# Mutations in a minibinder against a Bacteroidales porin family protein

Target, a porin family protein from Bacteroidales: MKKNFILLFICSFLSLGAQGQSYKYQGEVLGGYSAGIGTFSLDRVNLHTVHGVRFNQYLFAGVGLGVDYFYNFDAYLSDIDTKGELTMPIFFDIKGYLPVSPKVSIFASFDIGAGIGLTEGVSGSKGLMFTPAIGTSLKVSSKNAVTLSAGYNYQAWSESGLKVNTDAISLKLGFQF

Starting minibinder: SLIARFIEKNRDDPVFQIFLRFYREQEDAPSEDEQFERGFWAMKRKYGGDPRYQLMLEKIEPLAWLLRIAARRRAQ

All structures and binding outcomes here were predicted by computer, not measured.

## Val15Ile + Asp28Gly + Trp41Phe

Binder Trp41, in helix 3, rested against target Gly161 and Leu162, while Val15 in helix 2 and Asp28 in a loop made no lasting target contact. The variant was predicted to bind more tightly than the starting design and became the running best.

Phe41 kept both contacts, and binder Trp65 and Arg68 gained hydrogen bonds to target Glu159 and the Ser160 backbone, respectively. The smaller ring may have let its neighbours settle, but no mutation could be credited alone.

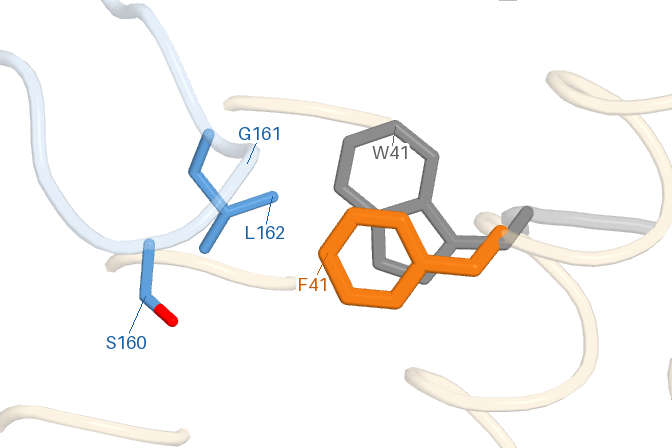
Trp41Phe beside target Ser160, Gly161 and Leu162, with the old side chain gray, the new one orange and the target blue. Only one of the repeated predictions is pictured each time, with dashes for its possible hydrogen bonds; the text follows the consensus of the predictions, so the two can differ.

## Lys44Val + Arg72Lys

Binder Lys44 (helix 3) and Arg72 (helix 4) hydrogen-bonded to the target backbone at Gly161 and Gly121, respectively. Arg72 also touched target Glu120 and formed a salt bridge with Glu159. The pair was predicted to make a far poorer binder than the running best.

Val44 lost its contact. Lys72 kept the salt bridge but bonded to the backbone of target Ser123 instead, and binder Trp65 lost Glu159. Disturbed hydrogen bonding at either site could have been responsible.

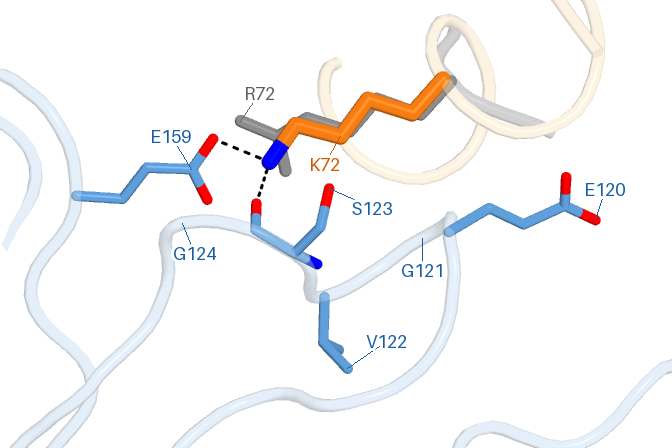
Arg72Lys near target Glu120, Gly121, Ser123 and Glu159.

## Arg21Lys + Trp65Phe + Arg74Ala

Binder Trp65, in helix 4, sat among target Phe40, Leu42, Phe73, Trp157 and Val164 and hydrogen-bonded to Ser125 and Glu159. Binder Arg74 grazed target Ile80, and Arg21 in helix 2 had no stable partner. The modelled interaction was weakened relative to the running best.

Phe65 retained only Phe40, Trp157 and Val164, and neither other new residue engaged the target. Phenylalanine is smaller and lacks the indole NH, making it the likeliest cause.

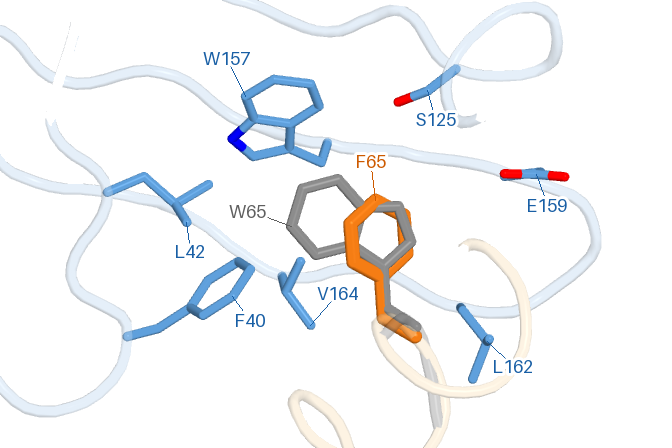
Trp65Phe among target Phe40, Leu42, Ser125, Trp157, Glu159 and Val164.

## Arg5Phe + Phe40Ile + Arg72Asn

In the binder, helix 1 Arg5 brushed target Tyr76 and Ser78, helix 3 Phe40 leaned on target Leu162, and Arg72 held target Glu120, Gly121 and Glu159. The variant was predicted to bind far less tightly than the running best.

It could not be placed reliably on the target, so there were no contacts to explain the drop.

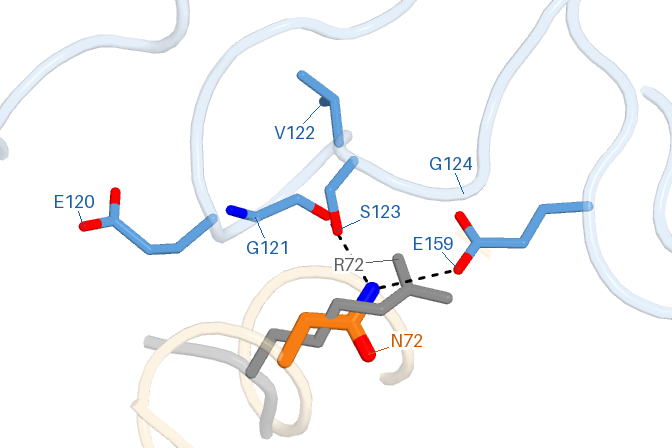
Arg72Asn, shown with target Glu120, Gly121 and Glu159.

## Pro62Ile

Binder Pro62, in helix 4, lay against target Phe40 and Val164. Isoleucine gave a better predicted binder than the running best and was carried forward.

Ile62 touched the same two residues. Binder Leu2 and Leu66 picked up target Leu77, and binder Arg5 bonded to target Ser78, although contacts with target Tyr76 and Val122 were lost. Proline lacks a backbone NH, so replacing it may have let the helix sit more favorably.

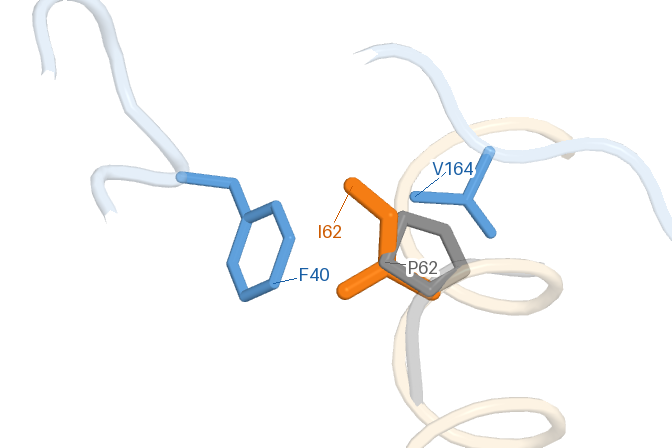
Pro62Ile beside target Phe40 and Val164.

## Ile62Thr + Ile69Val + Arg72Glu

Along binder helix 4, Ile62 touched target Phe40 and Val164, Ile69 touched target Phe73 and Gly121, and Arg72 paired with target Glu159. The computed interaction was greatly weakened against the running best.

Thr62 lost Val164, Val69 exchanged Phe73 for target Val122, and Glu72 brought a negative charge close to Glu159. Repulsion in place of a salt bridge probably contributed, though reduced packing may have too.

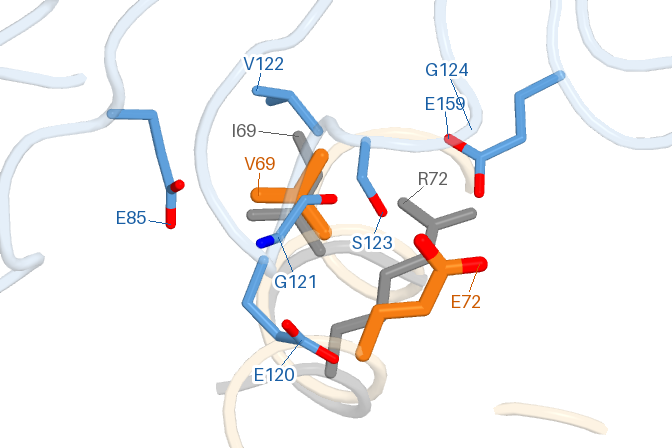
Arg72Glu and Ile69Val near target Glu120, Gly121, Val122 and Glu159.

## Tyr47Phe

Binder Tyr47, in helix 3, had no persistent target contact. The variant was predicted to bind about as tightly as the running best, which was retained.

Phe47 likewise made no contact, suggesting that the hydroxyl mattered little to the interface.

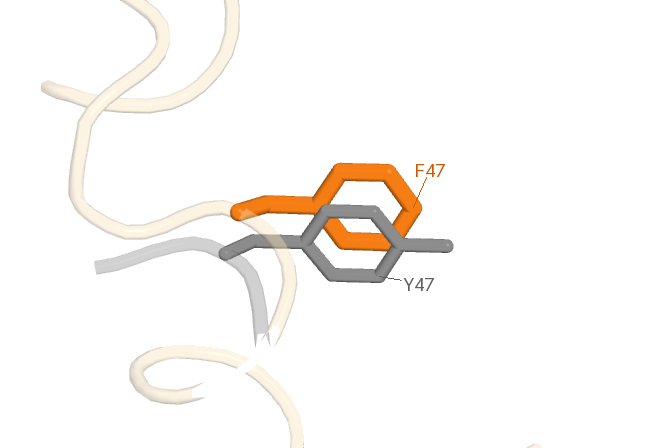
Tyr47Phe, with no target residue close enough to draw.

## Arg72His + Arg73Glu

Binder Arg72 engaged target Gly121 and Glu159. Its neighbour Arg73 formed salt bridges with target Asp74 and Glu85 and bonded to the Lys83 backbone. The mutations were predicted to leave a poorer binder than the running best.

His72 held Glu159 by a hydrogen bond only, while Glu73 lost both salt bridges and faced the like charge of Glu85. This acidic patch appeared to prefer positive partners.

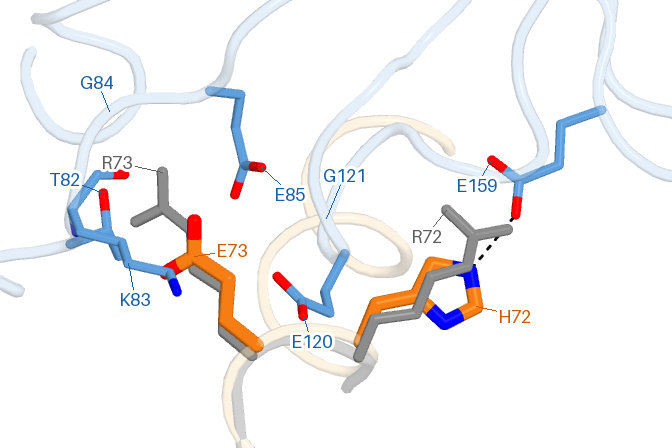
Arg72His and Arg73Glu near target Lys83, Glu85, Gly121 and Glu159.

## Arg5Glu + Lys44Tyr + Ala64Phe

Binder Arg5 bonded to target Ser78, Lys44 by now had no stable contact, and Ala64 in helix 4 touched target Leu162. The predicted interaction was much weaker than in the running best.

Glu5 and Phe64 kept those partners and Tyr44 found none, but binder Phe40 and Phe41 lost their packing against the target. The bulky ring at 64 may have crowded them off Leu162.

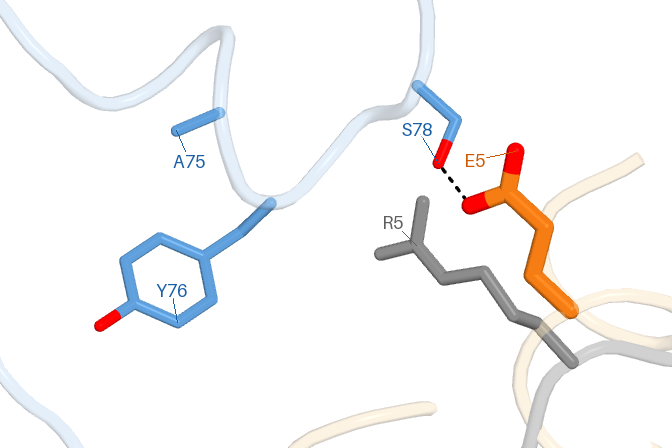
Arg5Glu beside target Ala75, Tyr76 and Ser78.

## Phe41Trp + Ala64Leu

Binder Phe41 and Ala64 shared target Leu162, with Phe41 also covering Gly161. This variant was computed to bind less tightly than the running best.

Leu64 still touched Leu162, but binder Trp41 and Phe40 did not. Tryptophan had reached it in the starting design, alongside Ala64, so the two larger side chains were perhaps competing for space.

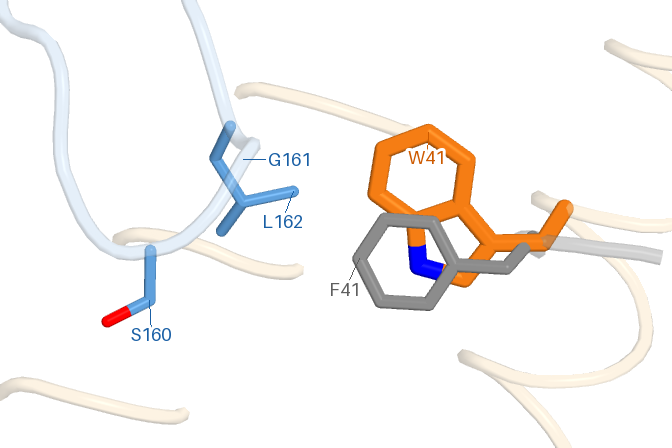
Phe41Trp beside target Ser160, Gly161 and Leu162.

## Arg68Gln

Binder Arg68, in helix 4, formed a salt bridge with target Glu159, bonded to the Ser160 backbone and lay along Leu162. Glutamine made a poorer predicted binder than the running best.

Gln68 merely touched Glu159, and binder Trp65 lost target Leu42 and Glu159. Arginine's charge and reach seemed to support this whole cluster.

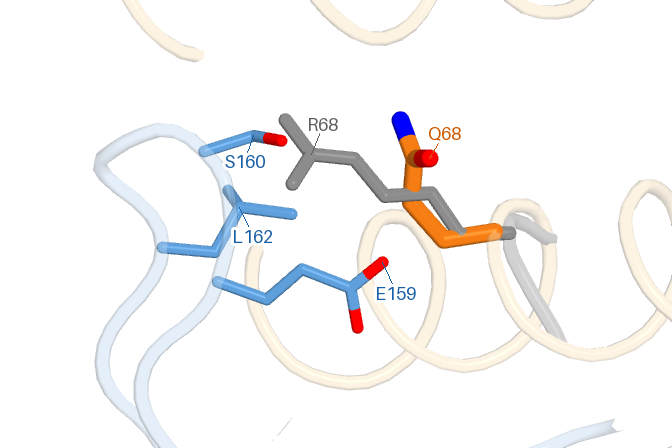
Arg68Gln near target Glu159, Ser160 and Leu162.

## Met43Phe + Lys44Arg

Neither Met43 nor Lys44, in binder helix 3, contacted the target consistently. The modelled interaction was strengthened, and this variant became the running best.

Arg44 hydrogen-bonded to the backbone of target Gly161, whereas Phe43 found no partner. The longer arginine probably reached that backbone more readily than lysine.

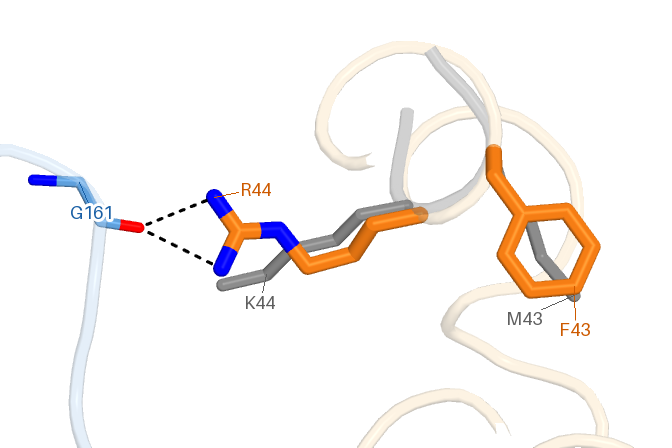
Met43Phe and Lys44Arg, shown with target Gly161.

## Ile62Asn

Binder Ile62 rested on target Phe40 and Val164. The variant was expected to bind about as tightly as the running best, and Ile62 stayed.

Asn62 kept only Phe40, while binder Trp65 gained target Thr166. Tolerance of a polar residue suggested that the earlier gain here owed more to removing proline than to hydrophobic packing.

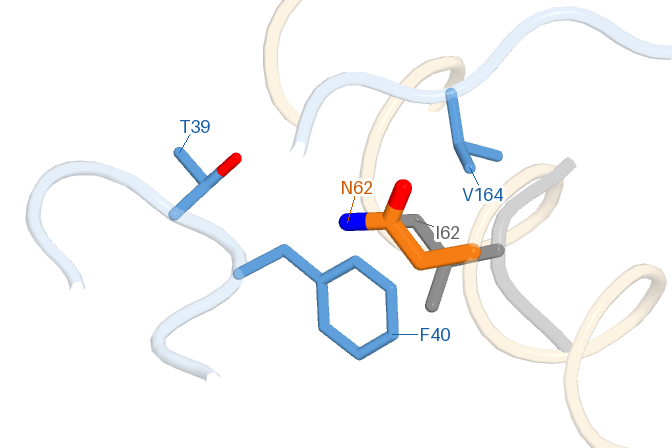
Ile62Asn beside target Thr39, Phe40 and Val164.

## Arg72Asn

Binder Arg72 bonded to the target Gly121 backbone and paired with Glu159. Asparagine was predicted to leave a poorer binder than the running best.

Asn72 hydrogen-bonded to both but could form no salt bridge. Binder Arg68 also lost its salt bridge with Glu159, and Trp65 its contact there. Neutral hydrogen bonds apparently could not replace the charge.

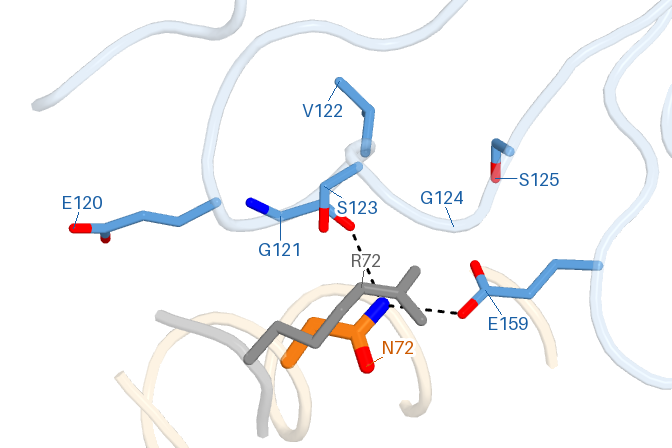
Arg72Asn near target Gly121, Ser125 and Glu159.

## Ala64Leu + Arg72Lys

Binder Ala64 touched target Leu162, and Arg72 spanned target Gly121 and Glu159. The computed interaction was weakened relative to the running best.

Leu64 kept its contact. Lys72 kept the salt bridge but lost the Gly121 hydrogen bond, and Glu159 lost its contact with binder Trp65 and its salt bridge with Arg68. Charge alone may not have sufficed at 72, though bulk at 64 could also explain the result.

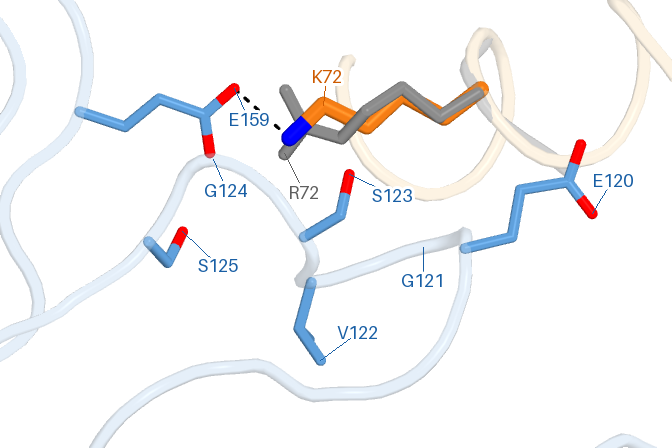
Arg72Lys near target Gly121, Ser125 and Glu159.

## Arg44Lys

Binder Arg44 bonded to the backbone of target Gly161. The variant was predicted to bind less tightly than the running best.

Lys44 did not maintain that bond. Because Phe43 remained, this reversal isolated a benefit from arginine, probably through its backbone contact.

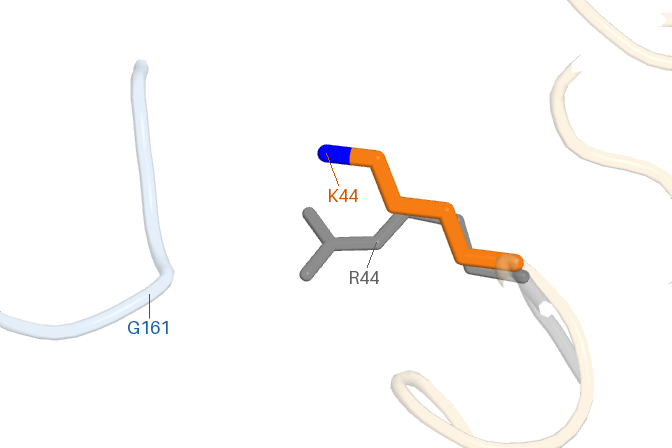
Arg44Lys beside target Gly161.

## The overall best design and what the target favors

The best design carried Val15Ile + Asp28Gly + Trp41Phe + Met43Phe + Lys44Arg + Pro62Ile. It was predicted to bind far better than the start, with a confidently modelled interface.

Final sequence: SLIARFIEKNRDDPIFQIFLRFYREQEGAPSEDEQFERGFFAFRRKYGGDPRYQLMLEKIEILAWLLRIAARRRAQ

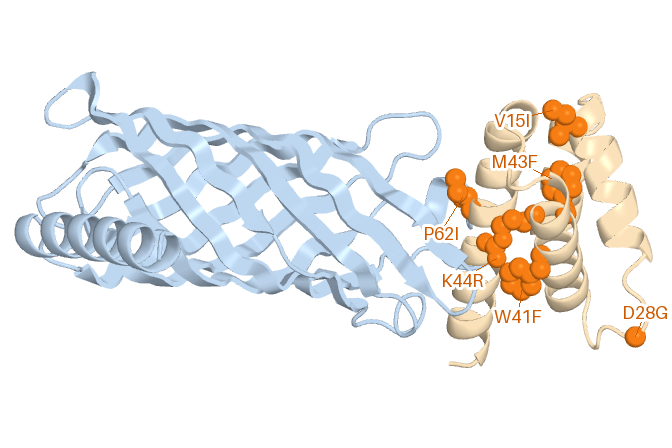
The final complex, with the target pale blue, the binder pale orange and the mutated side chains as orange spheres.

The predictions favored an interface carried by binder helix 4. Tryptophan at 65 supplied both broad hydrophobic packing and hydrogen bonding. Arginines at 68 and 72 paired with target Glu159, and arginine at 73 with target Asp74 and Glu85, each also bonding to the target backbone. Binder Leu66 and Ile69 added nonpolar packing around target Phe73.

Around target Gly161 and Leu162, the predictions favored binder phenylalanines at 40 and 41, arginine at 44 and a small alanine at 64, while position 62 accepted isoleucine or asparagine. They disfavored proline at 62, lysine at 44 and neutral amides at 68 or 72. Acidic residues at 72 or 73, bulk at 64 and a smaller ring at 65 also looked best avoided, although these were only tried alongside other mutations.